# Changing a minibinder against a Mycolicibacterium NERD domain-containing protein

The target is a NERD domain-containing protein from Mycolicibacterium.

Target sequence: MSITPDEQPLLKSSERSTYRALIDQLEPNDLVVPGQRVTDHLKDHEVDFVVAIEGAGIVCIEVKGGEVWHDGDGWRQVRGGREFAIEPVRQAREACYALRDFIEKDPRCTQGRLRWDHVVVLPNTELPDDFGLPDCPRWKVIDRSDIGGLARRLNVP

Starting binder: QRRMSMQELLRKFQEKVDESNLDDPDDMYDLWRELVAENSGDGPEESSLEFIVFMIFFIVVRRFRRRLRRRRRRRQ

Predicted structure:
Amino acid sequence: MSITPDEQPLLKSSERSTYRALIDQLEPNDLVVPGQRVTDHLKDHEVDFVVAIEGAGIVCIEVKGGEVWHDGDGWRQVRGGREFAIEPVRQAREACYALRDFIEKDPRCTQGRLRWDHVVVLPNTELPDDFGLPDCPRWKVIDRSDIGGLARRLNVP
Amino acid sequence: QRRMSMQELLRKFQEKVDESNLDDPDDMYDLWRELVAENSGDGPEESSLEFIVFMIFFIVVRRFRRRLRRRRRRRQ
């Protein structure tokens, strides 16, 4: 059997905890797909999960483990004692647009637009409640304290 | 008679595509629509969400086929 119904063995630790939360909190009619299953169709874009929520829309999710913060100039991440510059919001947004463009371009897509959105999940980090950037208001970030309500956060109209 | 989740429908869709060796998107979409109808009983689904979920599944199925071809080449 070349297909695994449980995607957990293919995921990094931080991605695995996010995947578990999604599966536990979303409804049976919702879909969670690890982004690596769709990466070839997104060209140079990557995202960790694509979630289809019945009645709400499609959400692209980027997960960043370790300690994450924004220093005023950009996003930073420490993992394994090394510090990296990262672009999680841009990464999620661009993947979301690429997937939307690919799907909605098909003539069989005859409905009006569904909601398409992107969010960042920080499973090991808590951001200040008053965090906000022009391209990343606080509600686009689901931090460690928010994980218990992950599905509710994704269902915002 | 428990309805399958979307994750279970994806698994079943991939199995049937592989069993029938389907590669025509129209045939694959027909199969998907049959699976959705069987799972829901007899009610129609929202057509745009049904199609969008199909496109995500279609991408998933095609990625698995490409990945298997790449693994065979690397093992030569």
């Amino acid at each position: 059997m070349s297909i695994t119904p449980d995607e957990q063995p293919l995921l990094k630790s931080s991605e695995r905890s996010t995947y578990r939360a999604l599966i536990d909190q979303l409804e049976p009619n919702d879909l969670v797909v690890p982004g690596q299953r769709v990466t070839d169709h997104l060209k140079d874009h990557e995202v960790d999960f694509v979630v289809a929520i019945e009645g709400a829309g499609i959400v692209c999710i980027e997960v960043k483990g370790g300690e994450v913060w924004h220093d005023g100039d950009g996003w930073r991440q420490v993992r394994g004692g090394r510090e990296f510059a990262i672009e999680p919001v841009r990464q999620a947004r661009e993947a979301c647009y690429a997937l939307r463009d690919f799907i909605e371009k098909d003539p069989r897509c005859t409905q009006g637009r569904l909601r398409w959105d992107h969010v960042v999940v920080l499973p090991n980090t808590e951001l200040p409640d008053d965090f906000g950037l022009p391209d990343c208001p606080r509600w686009k970030v689901i931090d460690r304290s928010d994980i218990g309500g992950l599905a509710r956060r994704l269902n915002v109209p | 008679q428990r309805r399958m989740s979307m994750q279970e429908l994806l698994r079943k869709f991939q199995e049937k595509v592989d069993e029938s060796n389907l590669d025509d998107p129209d045939d694959m979409y027909d199969l998907w629509r049959e699976l959705v109808a069987e799972n829901s009983g007899d009610g129609p689904e929202e057509s745009s969400l049904e199609f969008i979920v199909f496109m995500i599944f279609f991408i998933v199925v095609r990625r698995f086929r490409r990945r298997l071809r790449r693994r065979r080449r690397r093992r030569q």

All structures and binding outcomes here come from prediction, not measurement.

## The binder's first and third helices

The first step puts glycine in place of both Arg11 and Asp18, in the first helix of a binder with no reliable pose. The pair is predicted to be neutral. The pose remains uncertain, and the starting design stays as the reference, the best so far.

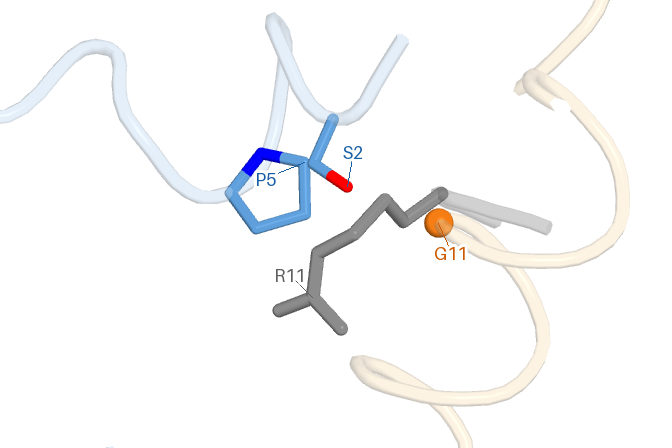
Glycine in place of Arg11 near Ser2 and Pro5, with old side chains gray, new ones orange and target residues blue. Dashes in these pictures mark polar contacts in a single prediction; a bond that most other predictions lack is treated as absent in the text.

Next come phenylalanine in place of Met6 and tyrosine in place of Phe51, neither with dependable contacts beforehand. Computed binding goes down. There is still no trustworthy pose to explain why.

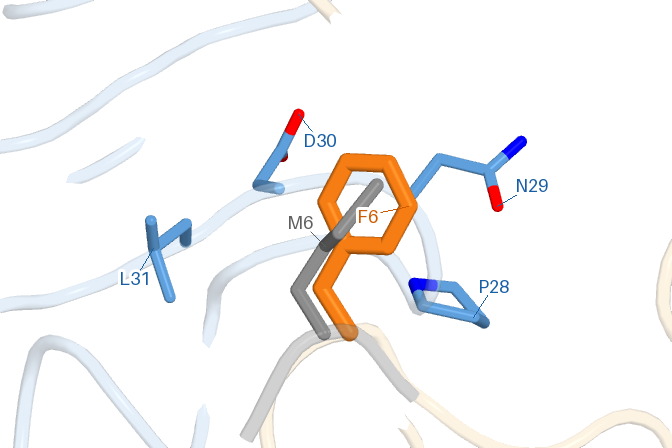
Phenylalanine in place of Met6, beside target residues Pro28 to Leu31.

The third helix, also without defined contacts, takes threonine in place of Ser48, tyrosine in place of Leu49 and glutamine in place of Arg63. The modelled interface improves greatly, and this becomes the reference. Thr48 hydrogen-bonds to the target's backbone at Gln111 and Gly112, Tyr49 at Asn29, Ala52 and Glu54, and Gln63 at Arg37. All three also pack against the target. Backbone bonds demand precise geometry and may fix the helix in place, though no single change can be credited.

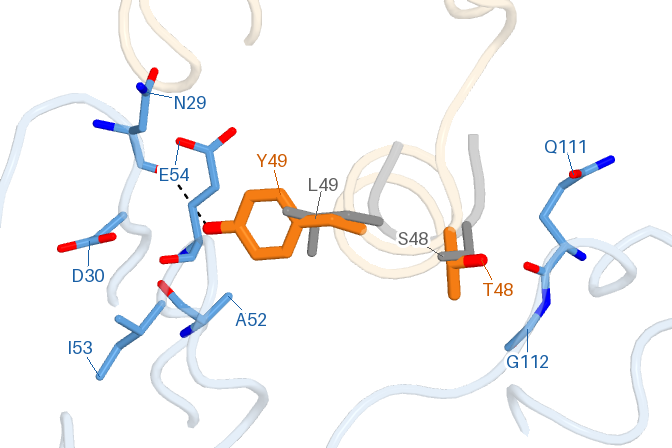
Tyrosine in place of Leu49 and threonine in place of Ser48, with target Asn29, Ala52, Glu54, Gln111 and Gly112.

## Along the third helix

The following step tries tyrosine in place of Thr48, which holds the target's Gln111–Leu114 loop, and asparagine in place of Phe57, which rests on target Ile3. This is predicted to be deleterious. Tyr48 reaches target Glu104 but gives up the backbone bonds, while Asn57 leaves Ile3. Either loss could be responsible.

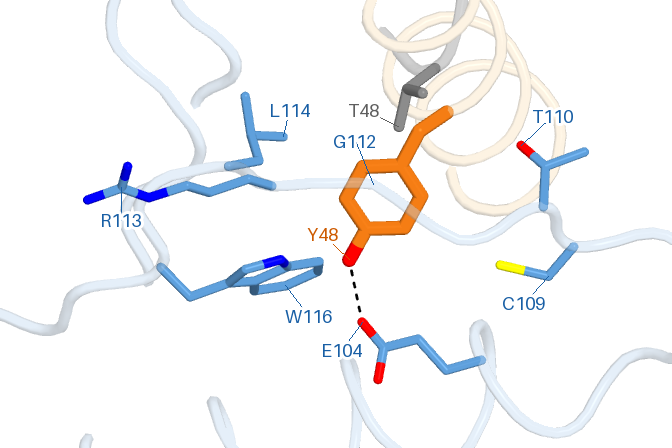
Tyrosine in place of Thr48, among target Glu104, Cys109 and Gly112 to Leu114.

Phenylalanine in place of Tyr49 comes with tyrosine in place of Phe64 and lysine in place of Arg67. The old residues respectively bond to the target's backbone around Ala52, touch its Glu7 and bond to its Gly35. The modelled interface deteriorates. Phe49 still packs but has no hydroxyl to bond with, Tyr64 touches target Thr4, and Lys67 finds no lasting partner. The lost hydrogen bonds are the likely cost.

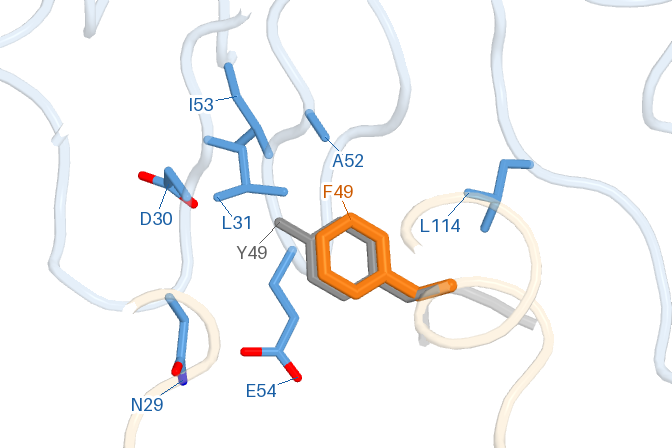
Phenylalanine in place of Tyr49, with target Asn29 and Ala52 to Glu54.

In mid-helix, the binder gets alanine in place of Val53, arginine in place of Met55 and valine in place of Ile56. Val53 only grazes the target, Met55 lies on its Phe102, Ile103 and Asp106, and Ile56 on its Val33 and Ile58. Down goes computed binding. Arg55 forms a salt bridge with target Asp106 but sits near the like-charged Arg108, and Val56 trades target Ile58 for Val50. This patch may prefer full-sized nonpolar side chains to charge.

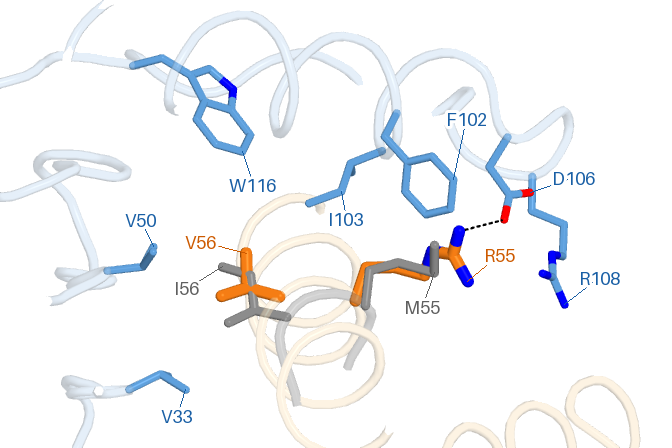
Arginine in place of Met55 and valine in place of Ile56, with target Val33, Val50, Asp106 and Arg108.

## The flanks of the interface

Serine in place of Gln7 is combined with isoleucine in place of Arg67 and leucine in place of Arg71. Gln7 bonds to the target's backbone at Glu27, Pro28 and Asp30, Arg67 bonds to its Gly35, and Arg71 brushes its Leu10. The prediction is deleterious. Ser7 retains only packing on target Met1, probably being too short for glutamine's bonds, and the other two make no stable contact.

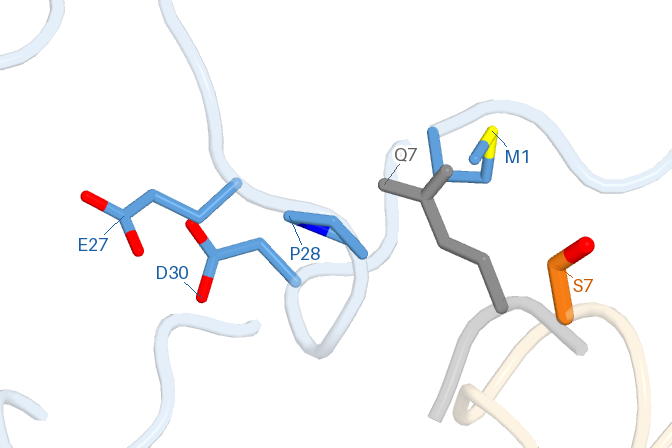
Serine in place of Gln7, with target Met1, Glu27, Pro28 and Asp30.

Another step pairs phenylalanine in place of Tyr29, which leans on target Arg108, with lysine in place of Arg67, the partner of target Gly35. Computed binding falls. Phe29 keeps its packing, but Lys67 loses the bond and the pose shifts, so the cause is hard to localize.

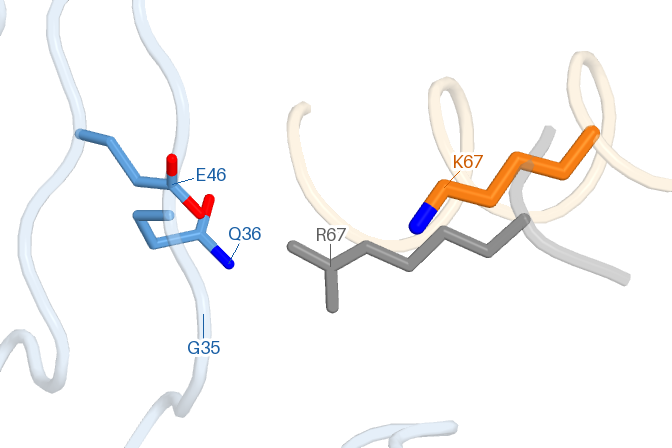
Lysine in place of Arg67, near target Gly35, Gln36 and Glu46.

Then come alanine in place of Val60, which touches target Val33, and glutamate in place of Arg66, which has no regular partner. The modelled interface improves, and both are carried forward. Ala60 still meets Val33, and Glu66 stays free of the target. The contacts do not explain the gain, though a smaller residue at 60 might let the helix settle closer.

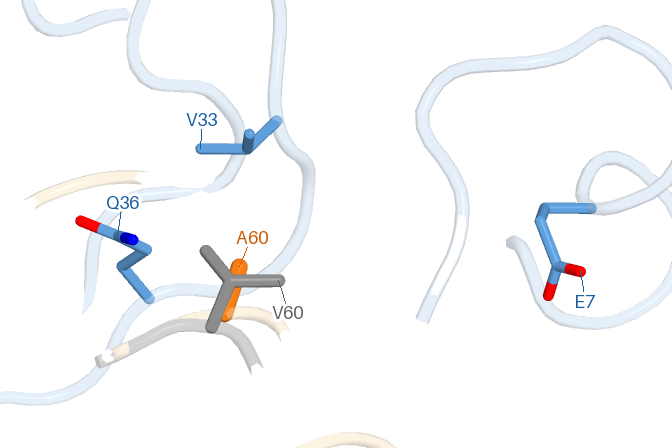
Alanine in place of Val60, with target Glu7, Val33 and Gln36.

## The target's Leu99–Leu114 stretch

On this reference, isoleucine goes in place of Phe51, which covers target Asp106, Arg108 and Cys109, and glycine in place of Arg67, now only skimming target Gly35. Computed binding drops sharply. Ile51 keeps just Arg108, and Gly67 has no steady contact. The broad ring is probably missed, and glycine may also weaken the helix.

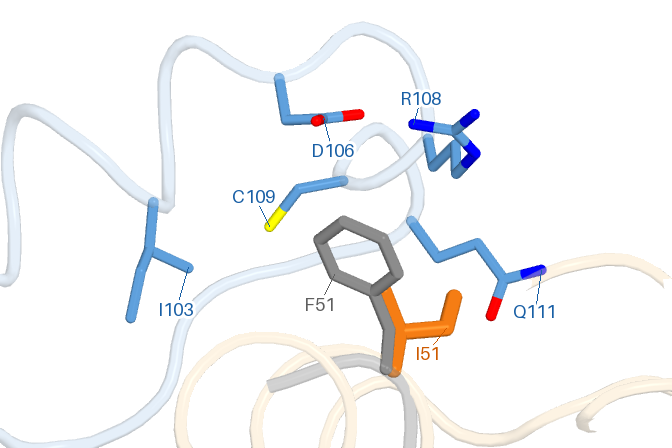
Isoleucine in place of Phe51, with target Asp106, Arg108 and Cys109.

The next changes are asparagine in place of Gln7, threonine in place of Ser47 and tyrosine in place of Thr48. Ser47 is unengaged, whereas the other two bond to the target's backbone near Pro28 and Gly112. Together they are predicted to be strongly deleterious. Asn7 bonds to target Pro28 and Asn29 instead, and Thr47 grazes target Thr110. Tyr48 again swaps its backbone bonds for Glu104, and neighbouring Tyr49 loses its bonds to target Asn29 and Ala52, suggesting that bulk here disturbs the fit.

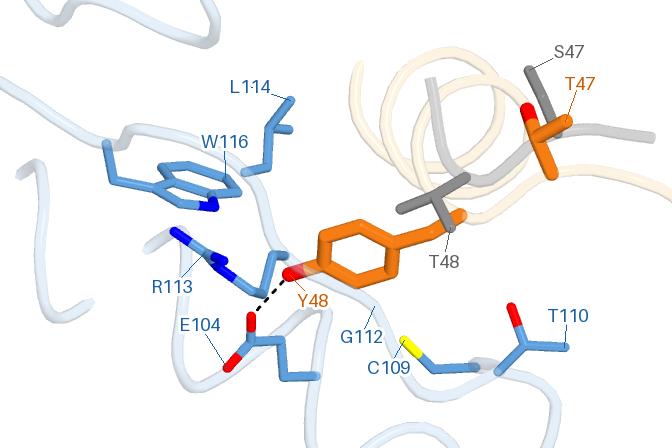
Tyrosine in place of Thr48 and threonine in place of Ser47, with target Glu104, Thr110 and Gly112.

Leucine in place of Glu46, which skims target Gln111, accompanies methionine in place of Ile59, which contacts target Gln36, Phe102 and Ile103. The pair is predicted to be beneficial and joins the reference. Leu46 remains peripheral, while Met59 exchanges Gln36 for target Leu99. Its long, flexible side chain plausibly suits this hydrophobic patch, although the two changes are not separated.

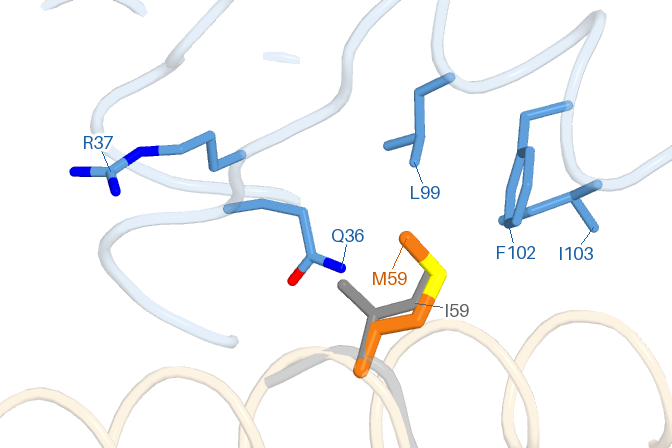
Methionine in place of Ile59, with target Gln36, Leu99, Phe102 and Ile103.

The binder's loop then takes lysine in place of Glu45, which hydrogen-bonds to target Gln111, and alanine in place of Leu46, which just reaches the same residue. The modelled interface deteriorates. Neither new residue holds on to the target, and a salt bridge gained between binder Asp26 and target Arg108 apparently fails to compensate.

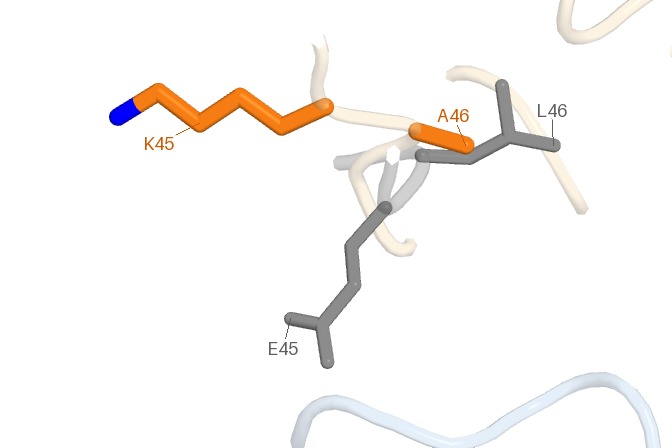
Lysine in place of Glu45 and alanine in place of Leu46, with the old binder overlaid on the new pose and no target residue near enough to show.

## The third helix and the target's strands

Leucine in place of Tyr49 is tried with histidine in place of Phe51. Tyr49 bonds to the target's backbone and packs along its Ala52–Glu54, while Phe51 covers its Asp106, Arg108 and Cys109. Computed binding goes down steeply. His51 keeps those partners, but Leu49 loses the bonds and much of the packing, making it the likelier culprit.

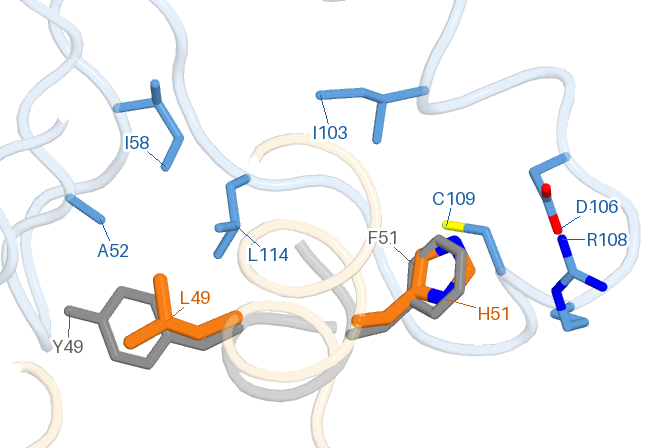
Leucine in place of Tyr49 and histidine in place of Phe51, with target Ala52, Asp106, Arg108 and Leu114.

A further step puts threonine in place of Tyr49, with those same contacts, and tyrosine in place of Arg70, which lies near the like-charged target Arg37. The modelled interface deteriorates badly. Thr49 touches only target Glu54, Tyr70 has no steady partner, and the pose moves. A hydroxyl at 49 seems of little use without the ring to carry it to the backbone.

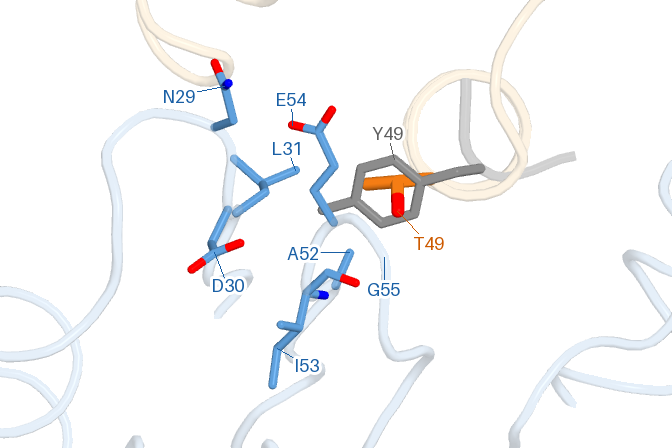
Threonine in place of Tyr49, with target Asn29 and Ala52 to Glu54.

The binder then receives phenylalanine in place of Leu46, glutamate in place of Met55 and arginine in place of Ala60. The old residues respectively graze target Gln111, pack on its Ile103, and sit against its Ile3 and Val33. The predicted effect is severely deleterious. Phe46 stays peripheral, and Arg60 bonds to target Pro34 but leaves Ile3. Glu55 pairs with target Arg108 while approaching Asp106, mirroring the earlier arginine: either charge appears to meet repulsion alongside attraction.

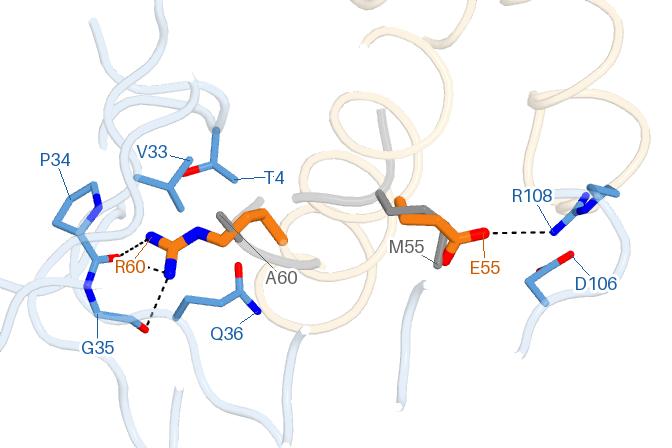
Arginine in place of Ala60 and glutamate in place of Met55, with target Val33, Pro34, Asp106 and Arg108.

## What the target wants

The best design carries Leu46, Thr48, Tyr49, Met59, Ala60, Gln63 and Glu66. Its interface is confidently modelled, and its predicted binding is far better than the start's.

Final binder: QRRMSMQELLRKFQEKVDESNLDDPDDMYDLWRELVAENSGDGPELSTYEFIVFMIFFMAVRQFRERLRRRRRRRQ

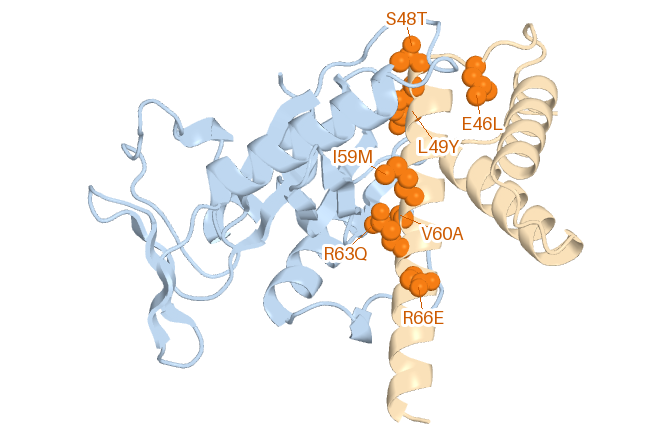
The final complex, with the target pale blue, the binder pale orange and side chains that differ from the start as orange spheres.

The predictions favor a nonpolar helix face bordered by hydrogen bonds to the target's backbone. On the binder, those bonds come from a compact threonine at 48, tyrosine at 49 and glutamines at 7 and 63, while Glu45 reaches the side chain of target Gln111. Between them, binder Phe51, Ile52, Met55, Ile56, Phe57 and Met59 cover a surface that includes target Ile3, Val33, Ile58, Leu99, Ile103 and Cys109, with a small alanine at 60.

Since changes always come in groups, the warnings are inferences. The models argue against bulk at 48, replacing the tyrosine at 49, shortening Gln7, exchanging Phe51 or Arg67, and placing either charge at 55, between the target's Asp106 and Arg108.